User: Which surface does this nanobody cover on large ribosomal subunit protein eL18 from Methanosarcina acetivorans?

Target: MGKKSLVKLTRKTNPRIVSLILTLKERANGDSAPIWKDIAKRLEAPSRNYAAVNISKINRHTAEDDVLLIPGKVLGAGLLDHPVTIAALTFSDSAFEKITEAGGKCLSLEEIMEANPKGSGIRIFR

Starting binder: ELQLVESGGGLVQAGGSLTVSCAASGFKIRKSDMGWSRQAPGKERELVAYIYLMGTKYYEDTVKGRFTISRDNAKNTLYLQMNSLKPEDTAMYYCARPPESDVNSIYWGQGTQVTVSG

A model of the two together, with the target as the first chain:
């Protein structure tokens, strides 16, 4: 389990979110990857404070084949004109479609953590 | 409107098999991380199995090798195939997804009871 705050976890009613936070903390320690601890801390906050990032912001600040992590939701406003790999908690239907139509990929946070345990090359967006 | 309807629970003897289903409406199951949780009497609800956006699957340690999660995008239905059932698997089984506006809130189905005797 590592060093977790049980008080903050008892405020989470979604068992997937609880499991994700615990796994992130374990991965941060086991692979010496502080990015996962940073993400875990963000997810321990109230969910109203989670990231909400529109496609337009992603388009303006990324290049082809960039890998992003959004600790929250991807919203569909705007245009995406190049492929990016995006990991997030959720994607709106519109965001999912725009990312895939641009040749990119939508991943869960659990999936990117397994594929890239050290977190190398991942940019965190808020 | 989002709805999740679990079915397929029942009484089964230890060592037996059972498949539970979750019919989803109001959203596309392909575009969501979804999974099964269970709650035994007197215990907290725990994550059992999950299927992620790219099809990666998670299983809680005590069910690995016995349970298989899958989804049928055409029927918009999530499944949990449970083999080699043990009395410890007795619980109410729920499928679940968060609402789009708040990932910590969750839309639970009503649940389907699985009871393993023996």
């Amino acid at each position: 389990m590592g060093k977790k705050s049980l008080v903050k976890l008892t405020r989470k009613t979604n068992p997937r979110i609880v499991s994700l936070i615990l796994t992130l903390k374990e991965r941060a320690n086991g692979d010496s990857a502080p990015i996962w601890k940073d993400i875990a801390k963000r997810l321990e906050a109230p969910s109203r404070n989670y990231a909400a990032v529109n496609i337009s912001k992603i388009n303006r600040h990324t290049a082809e084949d960039d890998v992003l992590l959004i600790p929250g939701k991807v919203l569909g406003a705007g245009l995406l004109d190049h492929p990016v790999t995006i990991a997030a908690l959720t994607f709106s239907d519109s965001a999912f479609e725009k990312i895939t139509e641009a040749g990119g990929k939508c991943l869960s946070l659990e999936e990117i953590m397994e594929a890239n345990p050290k977190g190398s090359g991942i940019r965190i967006f808020r | 409107e989002l709805q999740l309807v679990e079915s397929g629970g029942g009484l089964v003897q230890a060592g037996g098999s059972l498949t539970v289903s979750c019919a989803a409406s109001g959203f596309k199951i392909r575009k969501s991380d979804m999974g099964w949780s269970r709650q035994a009497p007197g215990k907290e609800r725990e994550l059992v199995a999950y299927i992620y956006l790219m099809g990666t699957k998670y299983y809680e340690d005590t069910v690995k090798g016995r349970f298989t999660i899958s989804r049928d995008n055409a029927k918009n239905t999530l499944y949990l195939q449970m083999n080699s059932l043990k009395p410890e698997d007795t619980a109410m089984y729920y499928c679940a997804r968060p609402p789009e506006s708040d990932v910590n809130s969750i839309y639970w189905g009503q649940g389907t009871q699985v009871t393993v005797s023996g």

Model: Its CDR1 loop meets target R16 and the helix carrying D93, F96 and E97. CDR2 covers target F91 and the region from C106 to E111, while CDR3 reaches target N14, S47 and T90. Nothing here is measured: all structures and effects on binding are computed predictions.

User: Binder Y52 rests against target S108, E110 and E111, S101 grazes target K73, and V103 contacts target N14, Y50, L89 and T90. I can only afford variants that improve binding. Does Y52K+S101Y+V103W qualify?

Model: It doesn't; predicted binding drops sharply. No reliable pose emerges, so contacts cannot explain why. The starting sequence remains the working design.

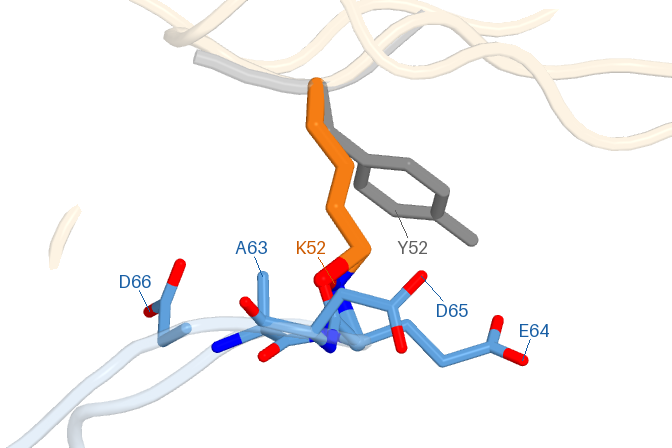
Y52K near target A63, E64, D65 and D66, with the old binder overlaid on the new pose (old side chain gray, new orange, target blue). In every panel, a dashed line is a polar contact in that particular model; the text counts only contacts that most of the models share.

User: At two of those positions, does Y52F+V103G weaken binding?

Model: No, it slightly strengthens predicted binding and becomes the working design. F52 keeps the same packing, suggesting the hydroxyl is dispensable. G103 has no stable contact, and the binder shifts, bringing its L47 against target R16. Neither replacement can be credited alone.

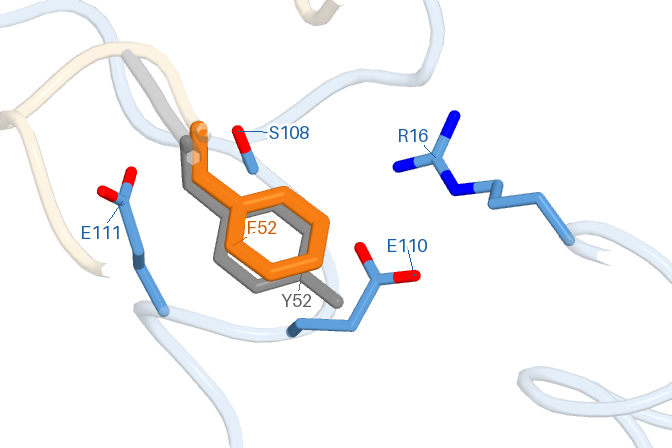
Y52F with target R16, S108, E110 and E111.

User: Binder K31 forms a salt bridge with target E97, M54 lies against target L107 and E111, and P98 against target L89 and T90. Is K31H+M54A+P98T an improvement or a regression?

Model: A predicted improvement, and it is carried forward. H31 hydrogen-bonds to target D93 while retaining packing against F96 and E97. A54 keeps a backbone bond to target E111, and T98 bonds to target N14. The added hydrogen bonds may outweigh the lost contacts.

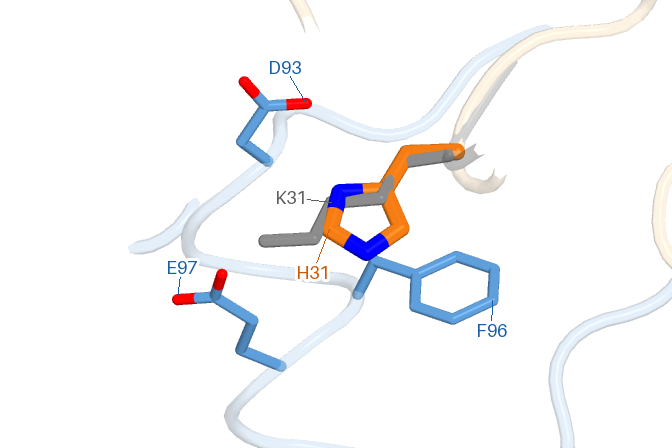
K31H with target D93, F96 and E97.

User: Binder H31, D102 and N104 hydrogen-bond to target D93, S47 and T13, respectively. Tell me whether H31D+D102H+N104Y affects binding.

Model: It seems to: modelled binding weakens greatly. D31 puts a negative charge beside target D93, and Y104 loses the bonds to target T13. Charge repulsion probably contributes.

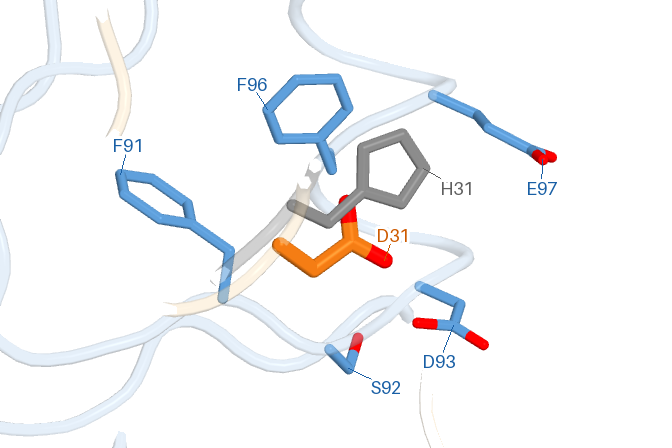
H31D with target F91, S92, D93, F96 and E97.

User: Binder F52 sits against target S108, E110 and E111, and A54 bonds to that same E111. How does F52H+A54Y fare against the working design?

Model: Far worse, by prediction. Y54 adds contacts with target K105, C106 and L107, but H52 leaves target S108, which also loses its hydrogen bonds to binder D33 and L53. Disrupting that network may cost more than the tyrosine adds.

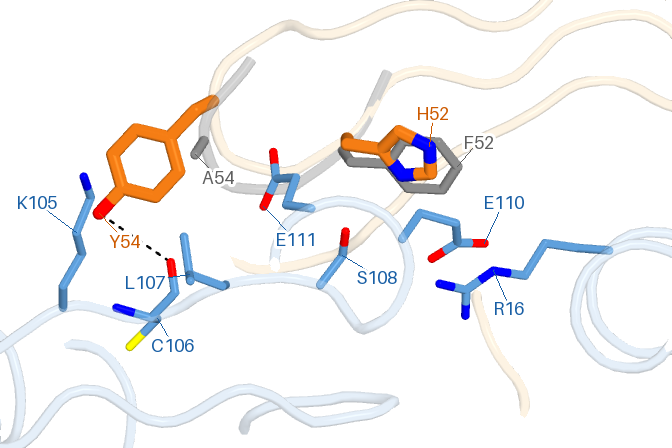
F52H+A54Y with target K105 through S108, E110 and E111.

User: Binder E100 and G103 only brush the target, around T90 and L89 respectively, while N104 bonds to target T13. Does E100D+G103L+N104R leave the target bound more firmly?

Model: No, about as firmly in the prediction, so it is not kept. L103 nestles against target Y50, K73, L89 and T90, but R104 gives up the bonds to target T13. Gains and losses may cancel.

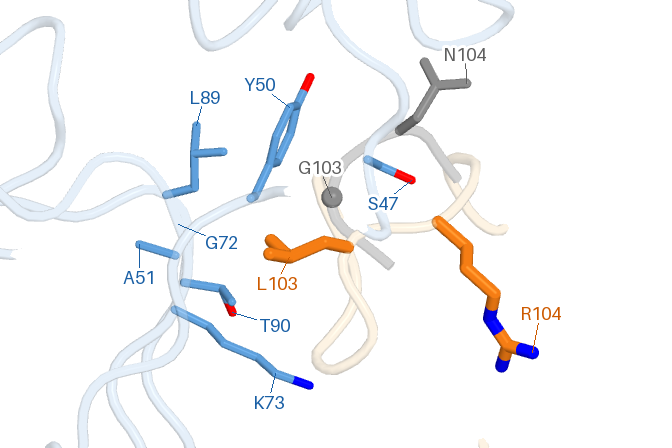
G103L+N104R with target S47, Y50, K73, L89 and T90.

User: Binder T56 bonds to target E111, and N104 still holds target T13. Does T56S+N104R qualify for my budget?

Model: It doesn't; predicted binding is flat. S56 preserves the hydroxyl and the bonds to target E111. R104 lands near the like-charged target R48 without an evident net penalty.

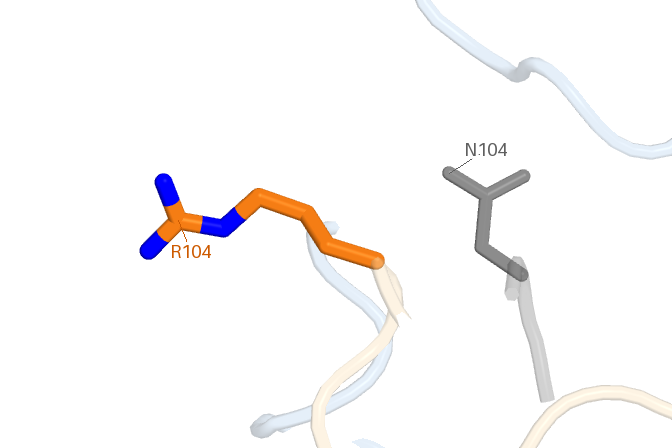
N104R, with the old binder overlaid on the new pose and no target residue close enough to draw.

User: With binder G103 skimming the surface and N104 on target K12 and T13, does G103L+N104R alone weaken binding?

Model: No, computed binding looks unaffected, and the working design stays. Neither new residue makes a lasting contact, suggesting that binder N104's bonds are dispensable and the leucine's earlier packing is unreliable.

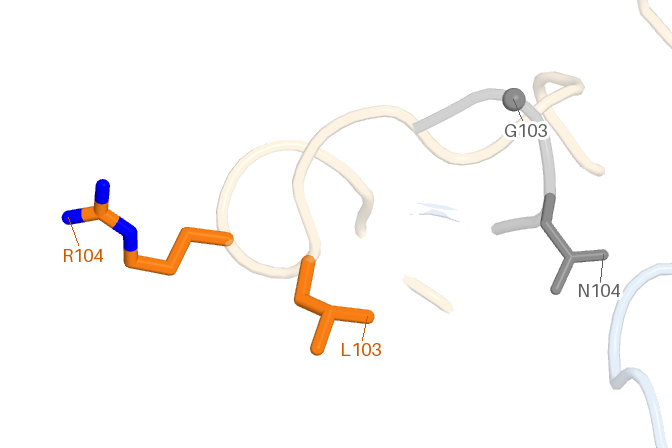
G103L+N104R, with the old binder overlaid on the new pose and no target residue within drawing range.

User: Binder L53 lies against target F91, F96, C106 and L107. G55 bonds to target E111, and T98 to target N14. Is L53Q+G55K+T98Y an improvement or a regression?

Model: A large predicted regression. The pose changes: Q53 turns to target T90 and the F91 backbone, K55 loses steady contact, and Y98 meets target N14 and P15. Polar glutamine probably suits the hydrophobic patch poorly, though the other replacements may contribute.

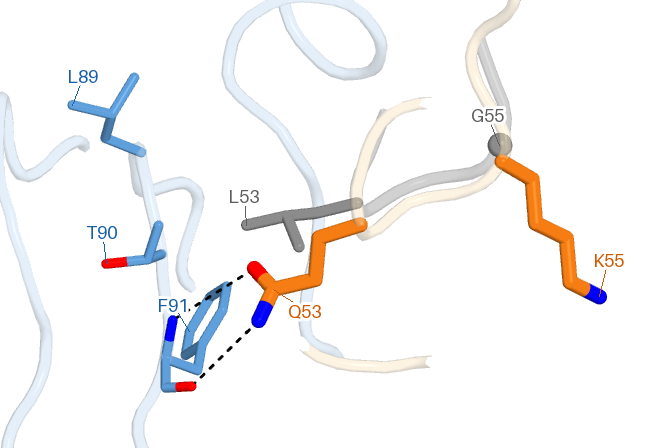
L53Q+G55K with target L89, T90 and F91, the old binder overlaid on the new pose.

User: Binder K28 pairs with target E97, binder Y50 leans on target R16, and A54 bonds to target E111. Tell me whether K28L+Y50Q+A54D affects binding.

Model: It seems to: predicted binding is much weaker. Aspartate might be repelled by target E111, but without a trustworthy pose that is conjecture.

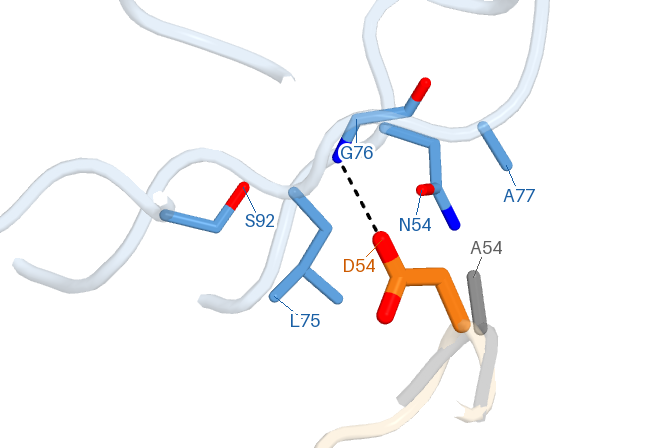
A54D with target N54, L75, G76, A77 and S92, the old binder overlaid on the new pose.

User: Binder R30 grazes target F96, and P99 grazes target T90. How does R30S+P99D fare?

Model: Slightly better in the prediction, making it the working design. S30 remains peripheral, while D99 hydrogen-bonds to target T90, a plausible source of the small gain.

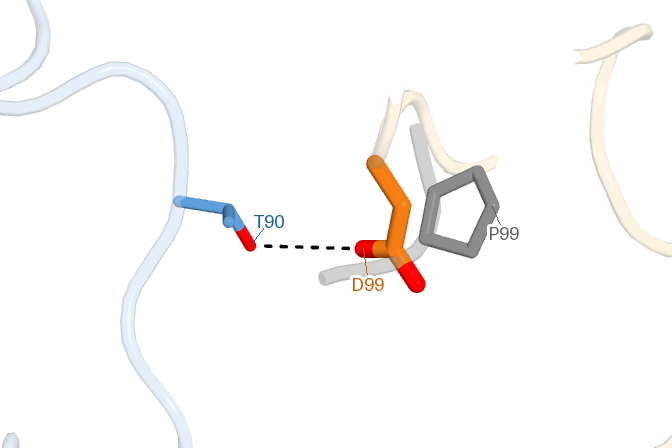
P99D with target T90.

User: Binder L53 occupies the hydrophobic patch, F27 brushes target D93, and E100 lightly touches target N14, I17, S47 and Y50. Does F27D+L53R+E100T hold the target more firmly?

Model: No, less firmly, as modelled. R53 retains much of the packing and bonds to the backbone of target L89, while D27 and T100 touch little. The binder shifts and its H31 loses target D93, so accommodating arginine may pull CDR1 out of place.

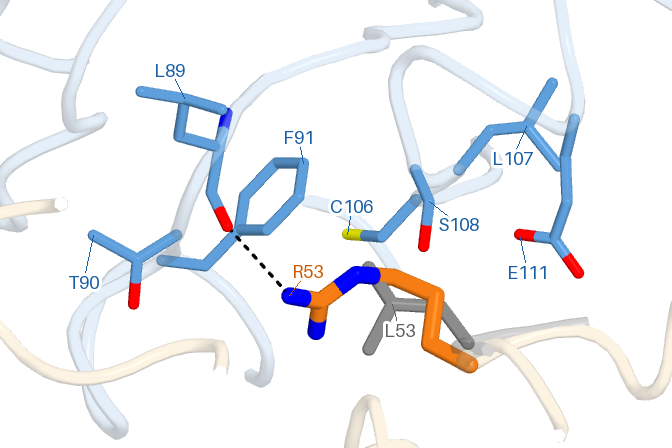
L53R with target L89, F91, C106, L107 and S108.

User: Binder K28 and H31 contact target D93 and E97, and F52 covers target S108, E110 and E111. Does K28N+H31Y+F52H earn a place in my budget?

Model: It doesn't; expected binding falls steeply, with no dependable pose to interpret. Both variants containing F52H do badly, which casts suspicion on it without isolating it.

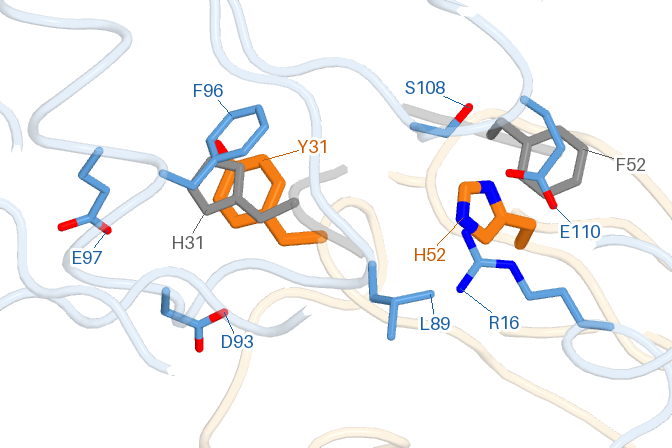
H31Y+F52H with target R16, D93, F96, E97, S108 and E110.

User: Binder K28 forms a salt bridge with target E97, T98 now bonds to target R16, and S101 skims target S47. Does K28T+T98I+S101P weaken binding?

Model: No, it strengthens predicted binding, and all three replacements are kept. T28 makes a backbone bond to target D93, I98 makes backbone bonds to target N14 and R16, and P101 settles against target S47 and Y50. Proline may also steady CDR3.

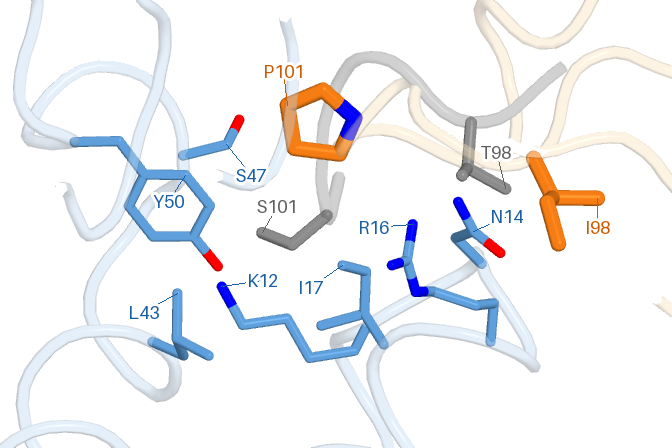
T98I+S101P with target N14, R16, I17, S47 and Y50.

User: Binder D33 pairs with target R16 and hydrogen-bonds to target S108. H31 bonds to target D93, and I98 to target N14 and R16. Is H31R+D33P+I98T an improvement or a regression?

Model: A predicted regression. R31 gains salt bridges with target D93 and E97, and T98 keeps the backbone bonds. P33, however, loses both of the aspartate's polar links, the likeliest cost.

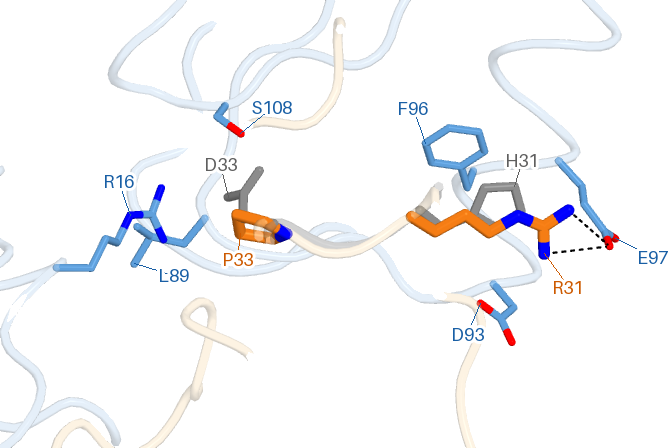
H31R+D33P with target R16, D93, F96, E97 and S108.

User: Binder D33 has those same links, and A54 bonds to target E111. Tell me whether D33P+A54G affects binding.

Model: It seems to: computed binding weakens. G54 keeps the backbone bond, while P33 scarcely reaches target R16 and S108. This second setback with D33P suggests that the carboxylate matters, although proline could also distort the backbone.

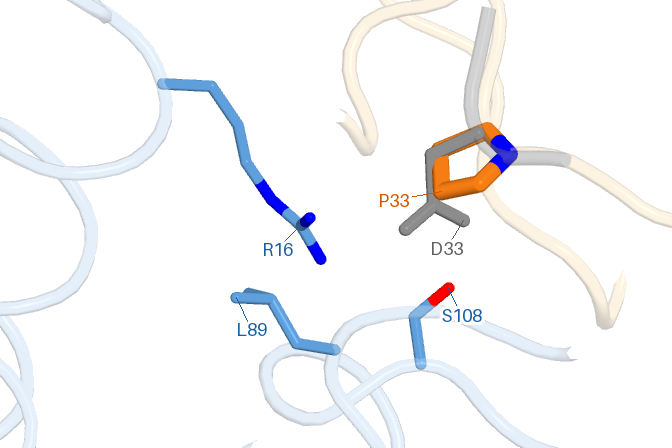
D33P with target R16, L89 and S108.

User: Binder S30 brushes target F96, and E100 makes a backbone bond to target N14. Does S30M+E100N bind more firmly?

Model: No, about as firmly by prediction, so it is not adopted. M30 still hardly touches target F96, and N100 rests against target N14 and I17. Both positions appear tolerant.

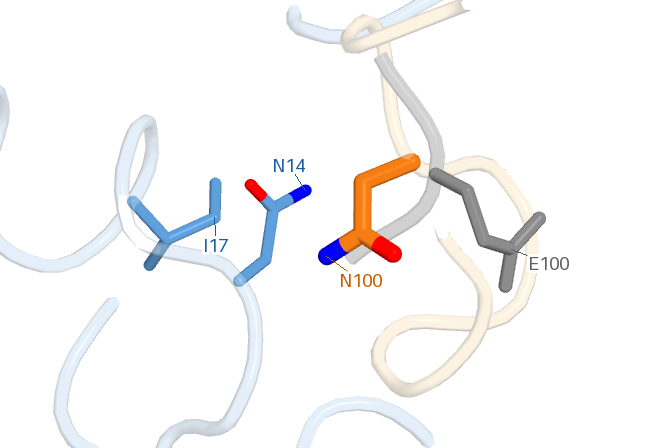
E100N with target N14 and I17.

User: Which design is best overall?

Model: The working design carrying K28T+R30S+K31H+Y52F+M54A+P98I+P99D+S101P+V103G. It is predicted to bind far better than the start, with a confidently modelled interface.

Final binder: ELQLVESGGGLVQAGGSLTVSCAASGFTISHSDMGWSRQAPGKERELVAYIFLAGTKYYEDTVKGRFTISRDNAKNTLYLQMNSLKPEDTAMYYCARIDEPDGNSIYWGQGTQVTVSG

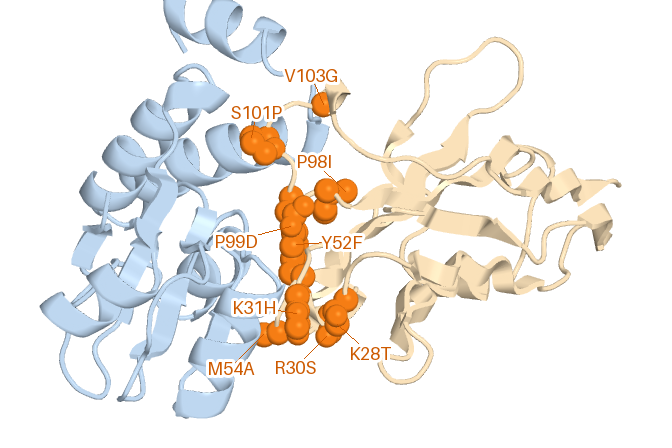
The final complex, with the target pale blue, the binder pale orange and side chains that differ from the start as orange spheres.

User: What does this target want from a binder?

Model: The predictions favor a core of binder D33 linking target R16 and S108, a phenyl ring at binder position 52, and hydrophobic L53 against target F91, C106 and L107. They also favor binder H31 beside target D93, and small residues at binder positions 54 to 56, whose backbones bond to target E111. In CDR3, they favor I98 on target R16, D99 by target T90 and P101 against target S47 and Y50. Binder positions 30, 100 and 103 look more permissive.

Because replacements come in groups, these individual preferences are inferences. The predictions argue against an acid at binder position 31, proline at 33, lysine or histidine at 52, polar or charged side chains at 53, and tyrosine or aspartate at 54.